Interviewer: The target is a PilT protein domain protein from Candidatus Levybacteria.

Target sequence: MKKLFLDTNIFLRFFLRDNENQYRDVCRLFAKIEEGNFKPYTSSIVFLELNYVVRNIYKLPIEEVLDYIRAVKEIRGMTVIGKTNTDKAINLYKKYKIKLGDCFIASQLPDEAVLVSYDRDFKKIKEIKSQTPDEIFKELGLLG

Starting nanobody, numbered sequentially: EVQLVESGGGLVQAGGSLRLSCVASGITSRLYHMAWYRQPPGNERDWVATISDDETYYADSVKGRFTVSRDNAKNTLYLQMNSLEPEDTATYYCWDFGRAIWGQGTLVTVSS

Predicted structure:
Amino acid sequence: MKKLFLDTNIFLRFFLRDNENQYRDVCRLFAKIEEGNFKPYTSSIVFLELNYVVRNIYKLPIEEVLDYIRAVKEIRGMTVIGKTNTDKAINLYKKYKIKLGDCFIASQLPDEAVLVSYDRDFKKIKEIKSQTPDEIFKELGLLG
Amino acid sequence: EVQLVESGGGLVQAGGSLRLSCVASGITSRLYHMAWYRQPPGNERDWVATISDDETYYADSVKGRFTVSRDNAKNTLYLQMNSLEPEDTATYYCWDFGRAIWGQGTLVTVSS
């Protein structure tokens, strides 16, 4: 079963629906996860980023953030990673100079997992594989 | 506040059909990603079907027998269940992913 680590912007597209095409792709990805095609992961760092964006950028109350986190935890087969690899994250920052938070997220990927994200900076990290939902569907021939 | 109310459950003979409804009260424009789950007696809650935008997805155990659909004008999610088997006996729940809301459930009993 293919492992997918879901980045913050995947959940933002779904909950806030601020990009219609990306919303549709994320909905399809979630449906494939429900079918059992993928093993989903995310992390507590992603939850903290959700809190920041939802409250500080979209000006929504904490109750929305708590509801979103609960919904993510209830995704079929979801594992939420709490441990970080601080040394790996620091080394990724020194090597690639992308946002430190993104380096921490990249450091948490389970072995052979694909980081699912719309952030192109993750594609700079040679140690990981990063794809958008659309790229995953094209690679697997799941376009219908 | 959005609430989900399932209905249409009941007792049916094997080979029969039922149509479940899930009516959402509240905001109507947010019923784009909805699912049906079921909990057989003494077992875990299992995924049954999802409707996401205009696409539908089904568990292997129900493909060809069950059809999920949505009427946005009525804020209602449907599950048409045909060729029912005793193994389909369960409490059926609807789920709204965007709001993290479950309905209260409707019991379906399929007798042999």

Every structure and binding effect here is computed; none of these binders has been made or assayed.

How does the first candidate, D53Y+G98K+R99L, fare?

Designer: It is far less likely to bind than the start, by the model, so the start remains the current lead. D53 in CDR2 forms a salt bridge with target R24, which tyrosine cannot replace. In CDR3, G98 grazes target F14 and F15, while R99 has no consistent partner. The candidate has no reliable pose, so the cause is uncertain.

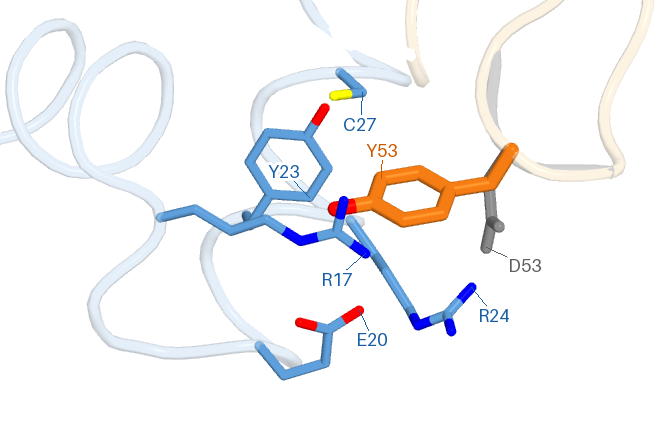
D53Y on the earlier pose near target R17, E20, Y23, R24 and C27, with the old side chain gray, the new one orange and target residues blue. Only one of the repeated predictions is pictured each time, with dashes for its possible hydrogen bonds; some don't hold up in repeat predictions, and the text doesn't count them.

Interviewer: What about G98D+R99Q?

Designer: That is predicted to be very damaging and is dropped. Again, the binder cannot be placed with confidence. Both candidates put a charge at position 98, beside target F14 and F15, which may suit those nonpolar rings poorly.

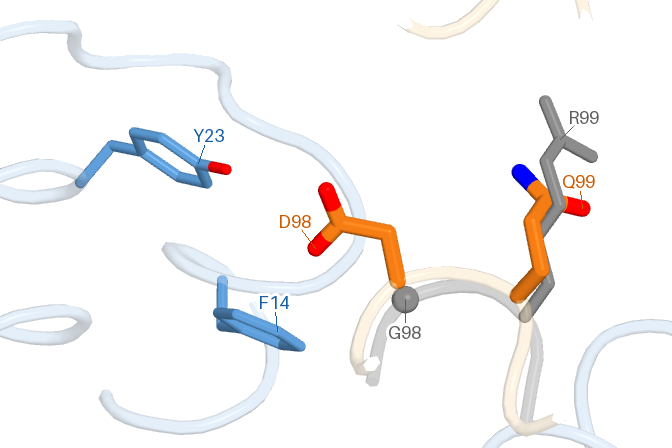
G98D+R99Q laid onto the earlier pose, with target F14 and Y23.

Interviewer: And Y32R+Y57I?

Designer: The pair is predicted to be tolerated, with no real gain, so the current lead stays. In CDR1, position 32 trades packing against target R17 and Y23 for a hydrogen bond to the target's F15 backbone. As the pose shifts, position 57 in CDR2 moves from target A31, K32 and E35 to C27, R28 and A31. New framework packing may offset lost polar contacts to target E34 and R28.

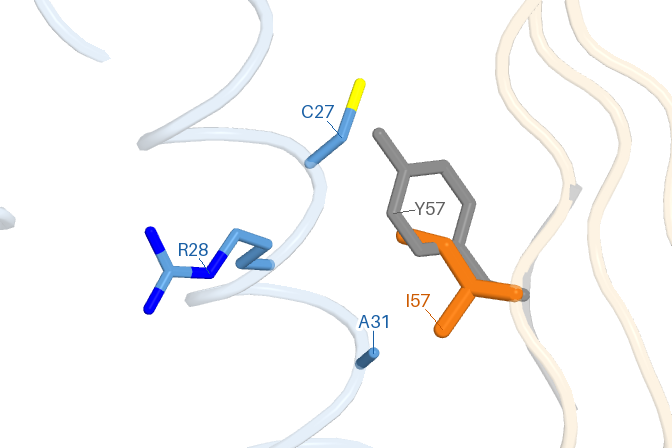
Y57I near target C27, R28 and A31, with the old binder laid onto the new pose.

Interviewer: What does H33N+S52A do?

Designer: By the model, this candidate is far more likely to bind, and it becomes the current lead. In CDR1, H33 lies against target F14, C27, F30 and A31 and hydrogen-bonds to E34. The smaller N33 still touches F14 but hydrogen-bonds to its backbone and to target Y23, a fitting role for an amide, which both donates and accepts. In CDR2, S52 only skims target C27 and R28, whereas A52 rests on Y23.

The binder shifts, bringing its R30 against target L60 and its L31 against target F15 and L16, while T50 and E55 lose their links to target E34 and R28. Neither replacement can take the credit alone.

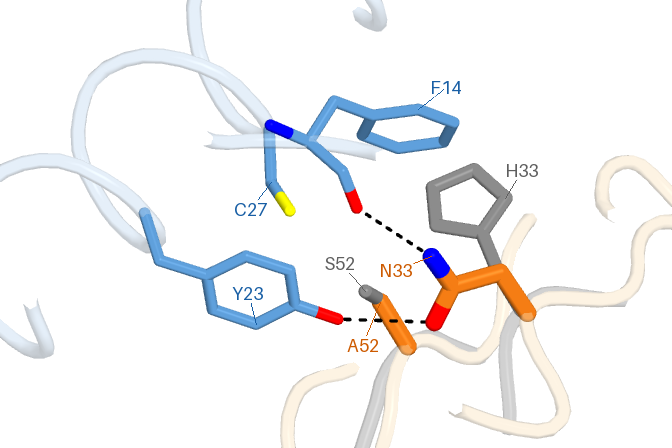
H33N+S52A near target F14, Y23 and C27, with the old binder laid onto the new pose.

Interviewer: How about R30K+Y57T?

Designer: It is predicted to be highly damaging and is not kept. In CDR1, R30 touches target L60 and forms a salt bridge with E64; K30 holds neither, despite its matching charge. Y57 covers target C27, R28 and A31, while the short T57 meets E35 instead. The pose moves, and binder L31 loses its packing too.

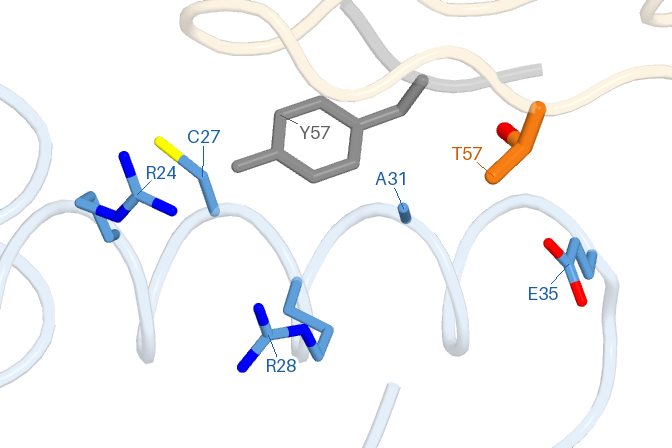
Y57T with target R24, C27, R28, A31 and E35.

Interviewer: What happens with Y57V+A100G?

Designer: The model makes it much less likely to bind, so the current lead stands. There is no dependable pose, but both replacements remove material from contacts with target helices. Valine has less reach than Y57, and glycine lacks the methyl of A100, a CDR3 residue nestled against target D67, R70 and A71.

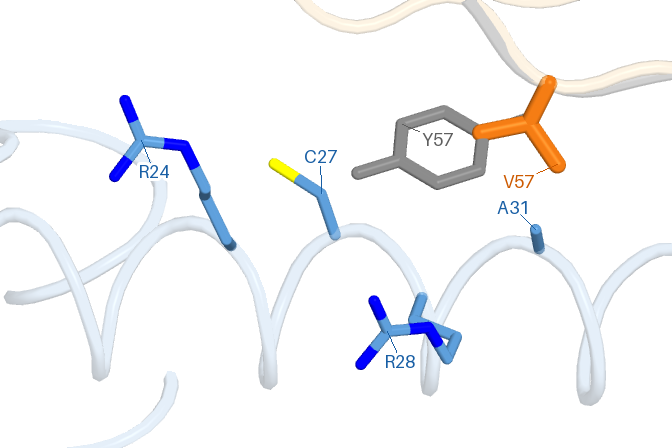
Y57V laid onto the earlier pose, with target R24, C27, R28 and A31.

Interviewer: And N33R+E55K?

Designer: These are predicted to be severely damaging and are discarded. With no trustworthy pose, I can only infer why. Arginine may be too long to reproduce N33's hydrogen bonds to target F14 and Y23. In CDR2, lysine reverses the charge behind E55's salt bridge with target R24.

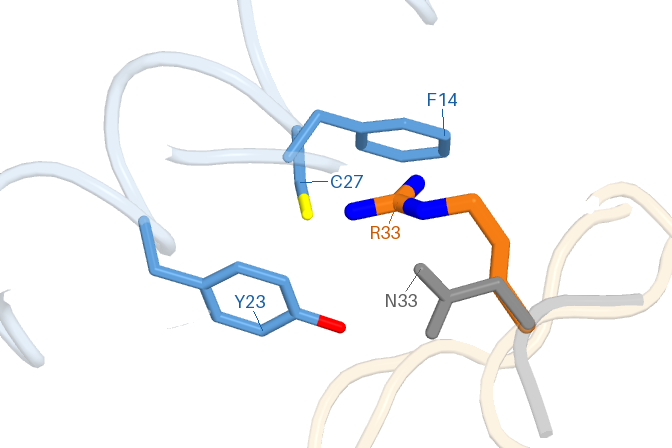
N33R laid onto the earlier pose, with target F14, Y23 and C27.

Interviewer: Where does N33I+E55D+Y58K land?

Designer: Far less likely to bind, by the model, and it is set aside without a settled pose. Isoleucine's side chain cannot form N33's hydrogen bonds. That seems the likeliest cause, since D55 keeps the charge facing target R24, and Y58 in CDR2 only brushes target E35.

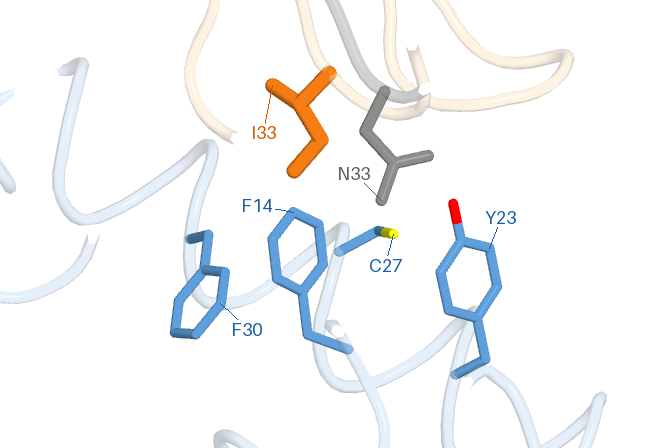
N33I with target F14, Y23, C27 and F30.

Interviewer: What is the prediction for Y32I+F97Y?

Designer: The pair is predicted to be advantageous and joins the current lead. Y32 has no lasting contact in this pose, while I32 lightly touches target Y23. In CDR3, Y97 keeps an aromatic ring against target F14. Binder N33 gains packing on target Y23, but binder R30 and L31 lose packing, and R30 approaches the like-charged target R17. These mixed changes do not clearly explain the gain.

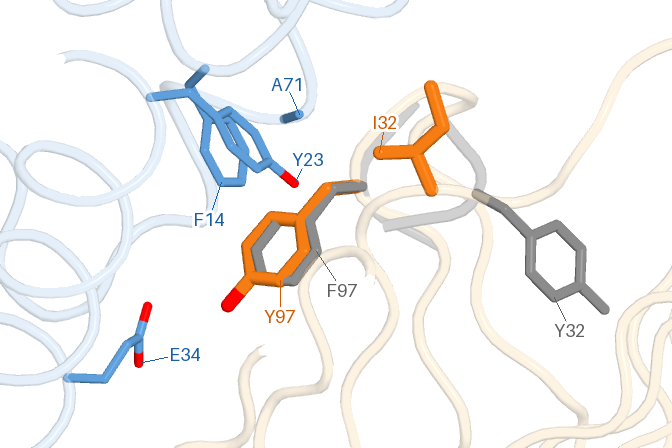
Y32I+F97Y with target F14, Y23, E34 and A71.

Interviewer: How does A52L+A59M+Y97V compare?

Designer: It is much less likely to bind, by the model, and goes no further. No pose is convincing. Leucine may crowd the spot where A52 meets target Y23 and C27, and valine removes the ring lying on target F14. A59 in CDR2 makes only glancing contact with target E35, so methionine's part is unclear.

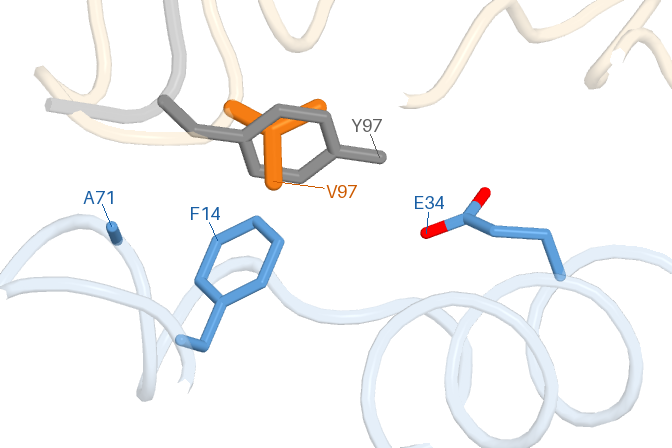
Y97V with target F14, E34 and A71.

Interviewer: And Y57P+Y97F+R99S?

Designer: That combination is predicted to be very damaging, leaving the current lead unchanged. Its placement is uncertain, but I suspect proline, which removes Y57's ring from target C27, R28 and A31 and constrains the backbone. F97 already appears in earlier leads, and R99 scarcely reaches target D67 here.

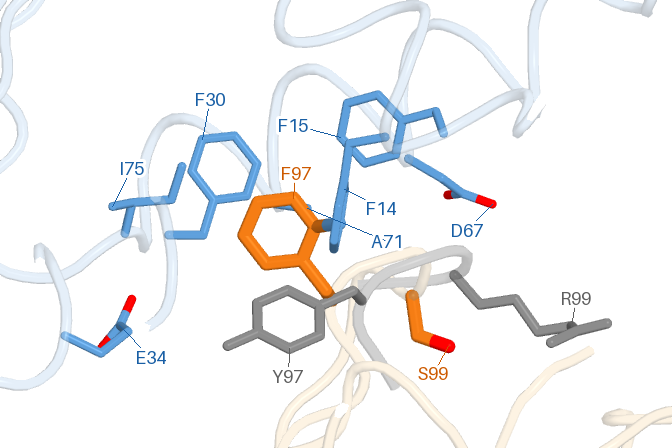
Y97F+R99S with target F14, F15, E34, D67 and A71 among the residues drawn.

Interviewer: What comes of D53G+Y57W?

Designer: By the model, it is far less likely to bind, so it is not adopted. D53 now forms a salt bridge with target R17 while sitting near the like-charged E20; G53 instead hydrogen-bonds through its backbone to target Y23. W57 contacts target C27, F30 and A31, leaving R28. Binder Y37 loses its hydrogen bond to target E34, and E55 its salt bridge with target R24. The bulkier ring may disturb these neighbors.

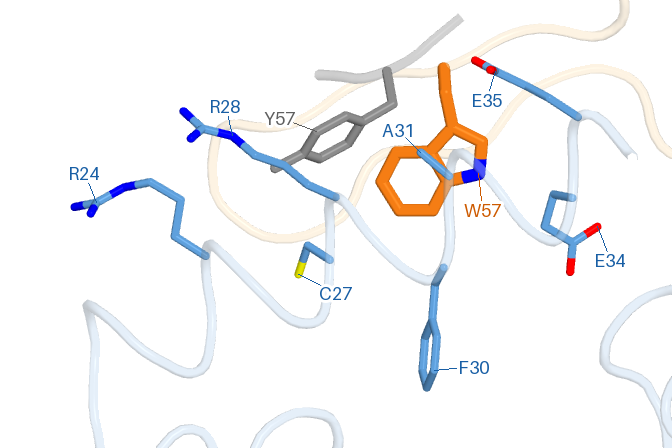
Y57W with target R24, C27, R28, F30, A31, E34 and E35.

Interviewer: What about D53G+E55D+Y58H?

Designer: This one is more likely to bind, by the model, and becomes the current lead. G53 again bonds to target Y23 and removes an acid from beside target E20, while binder D54 takes over the salt bridge with target R17. D55 preserves the bridge to target R24, and H58, like Y58, hardly touches target E35. G53 and D55 each appear in a much poorer candidate too, suggesting that their companions there cause the harm.

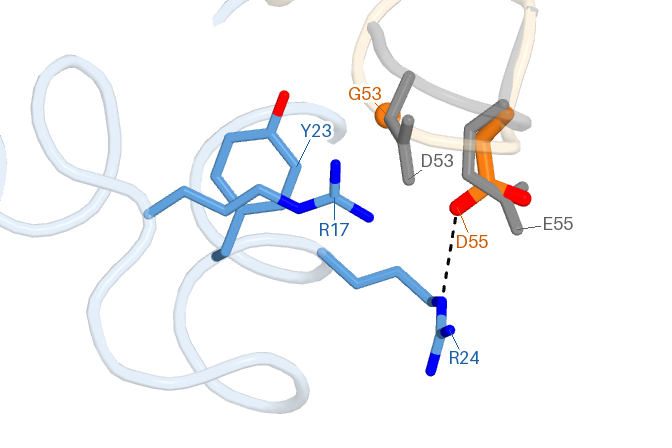
D53G+E55D with target R17, Y23 and R24.

Interviewer: How does N33D+Y57F do?

Designer: It is predicted to be damaging and is left out. D33 retains packing on target F14 and Y23 and the hydrogen bond to Y23, but loses the bond to F14's backbone, plausibly because a carboxylate cannot donate one. F57 covers the same residues as Y57. Binder D54 also loses its bridge to target R17, so the cost may be shared.

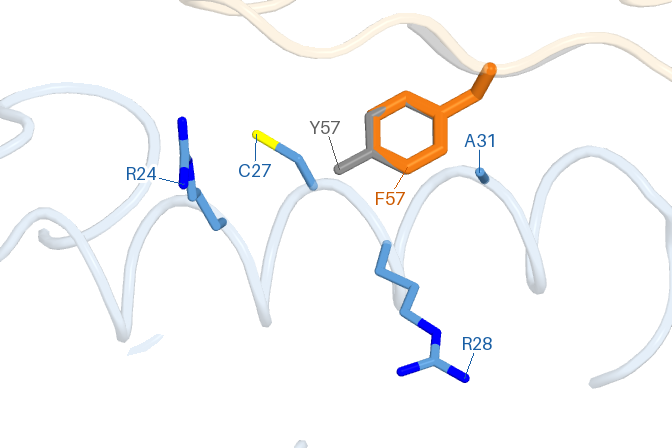
Y57F with target R24, C27, R28 and A31.

Interviewer: And D54P+Y57K?

Designer: The model finds it far less likely to bind, and the current lead holds. No clear pose emerges. Proline removes the CDR2 acid paired with target R17, while lysine replaces Y57's ring with a positive charge near target R24 and R28. Either could hurt.

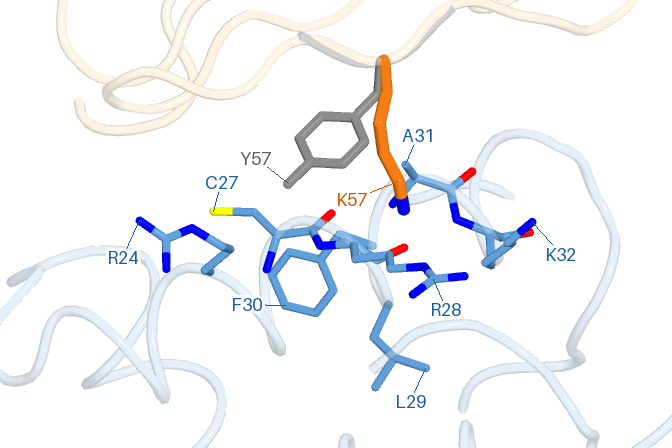
Y57K laid onto the earlier pose, with target R24 and C27 through K32.

Interviewer: What does D55W+W95Y give?

Designer: It is about as likely to bind as the current lead, by the model, and is not carried forward. W55 lies against target R24 in place of the salt bridge. In CDR3, W95's packing on target A71 and E74 gives way to a hydrogen bond from Y95 to E74. Binder N33 loses its packing on target Y23. The exchanges may roughly balance.

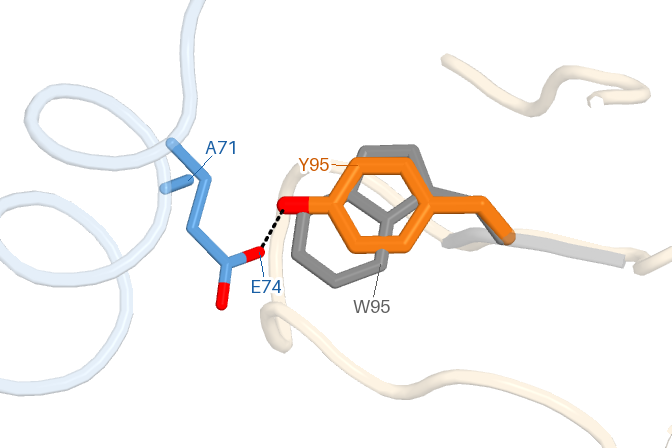
W95Y with target A71 and E74.

Interviewer: Which design is best overall?

Designer: The one carrying Y32I+H33N+S52A+D53G+E55D+Y58H+F97Y. By the model, it is far more likely to bind than the start, and its interface is predicted with confidence.

Final sequence: EVQLVESGGGLVQAGGSLRLSCVASGITSRLINMAWYRQPPGNERDWVATIAGDDTYHADSVKGRFTVSRDNAKNTLYLQMNSLEPEDTATYYCWDYGRAIWGQGTLVTVSS

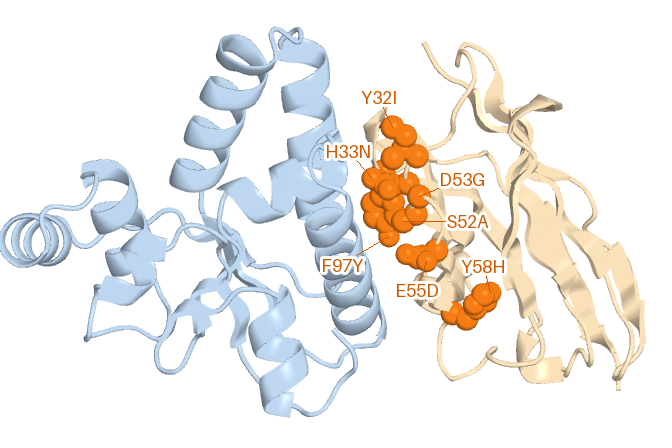
The final complex, with the target pale blue, the binder pale orange and side chains that differ from the start as orange spheres.

Interviewer: What does this target want from a binder?

Designer: The predictions favor a compact fit around target F14, Y23 and C27: asparagine at binder position 33 for hydrogen bonds, small residues at 52 and 53, and an aromatic ring at 97. Acids at 54 and 55 meet target R17 and R24, although tryptophan at 55 is tolerated alongside W95Y. Binder Y57 covers target C27, R28 and A31, with framework Y37 and W47 engaging target E34. Binder W95, R99 and A100 hold the target helix spanning D67 to E74.

The predictions disfavor candidates with a charge at 98, arginine, isoleucine or aspartate at 33, lysine at 55, or most replacements of Y57, though isoleucine there is tolerated with Y32R in the starting design. Every candidate combines replacements, so each preference at a single position remains an inference.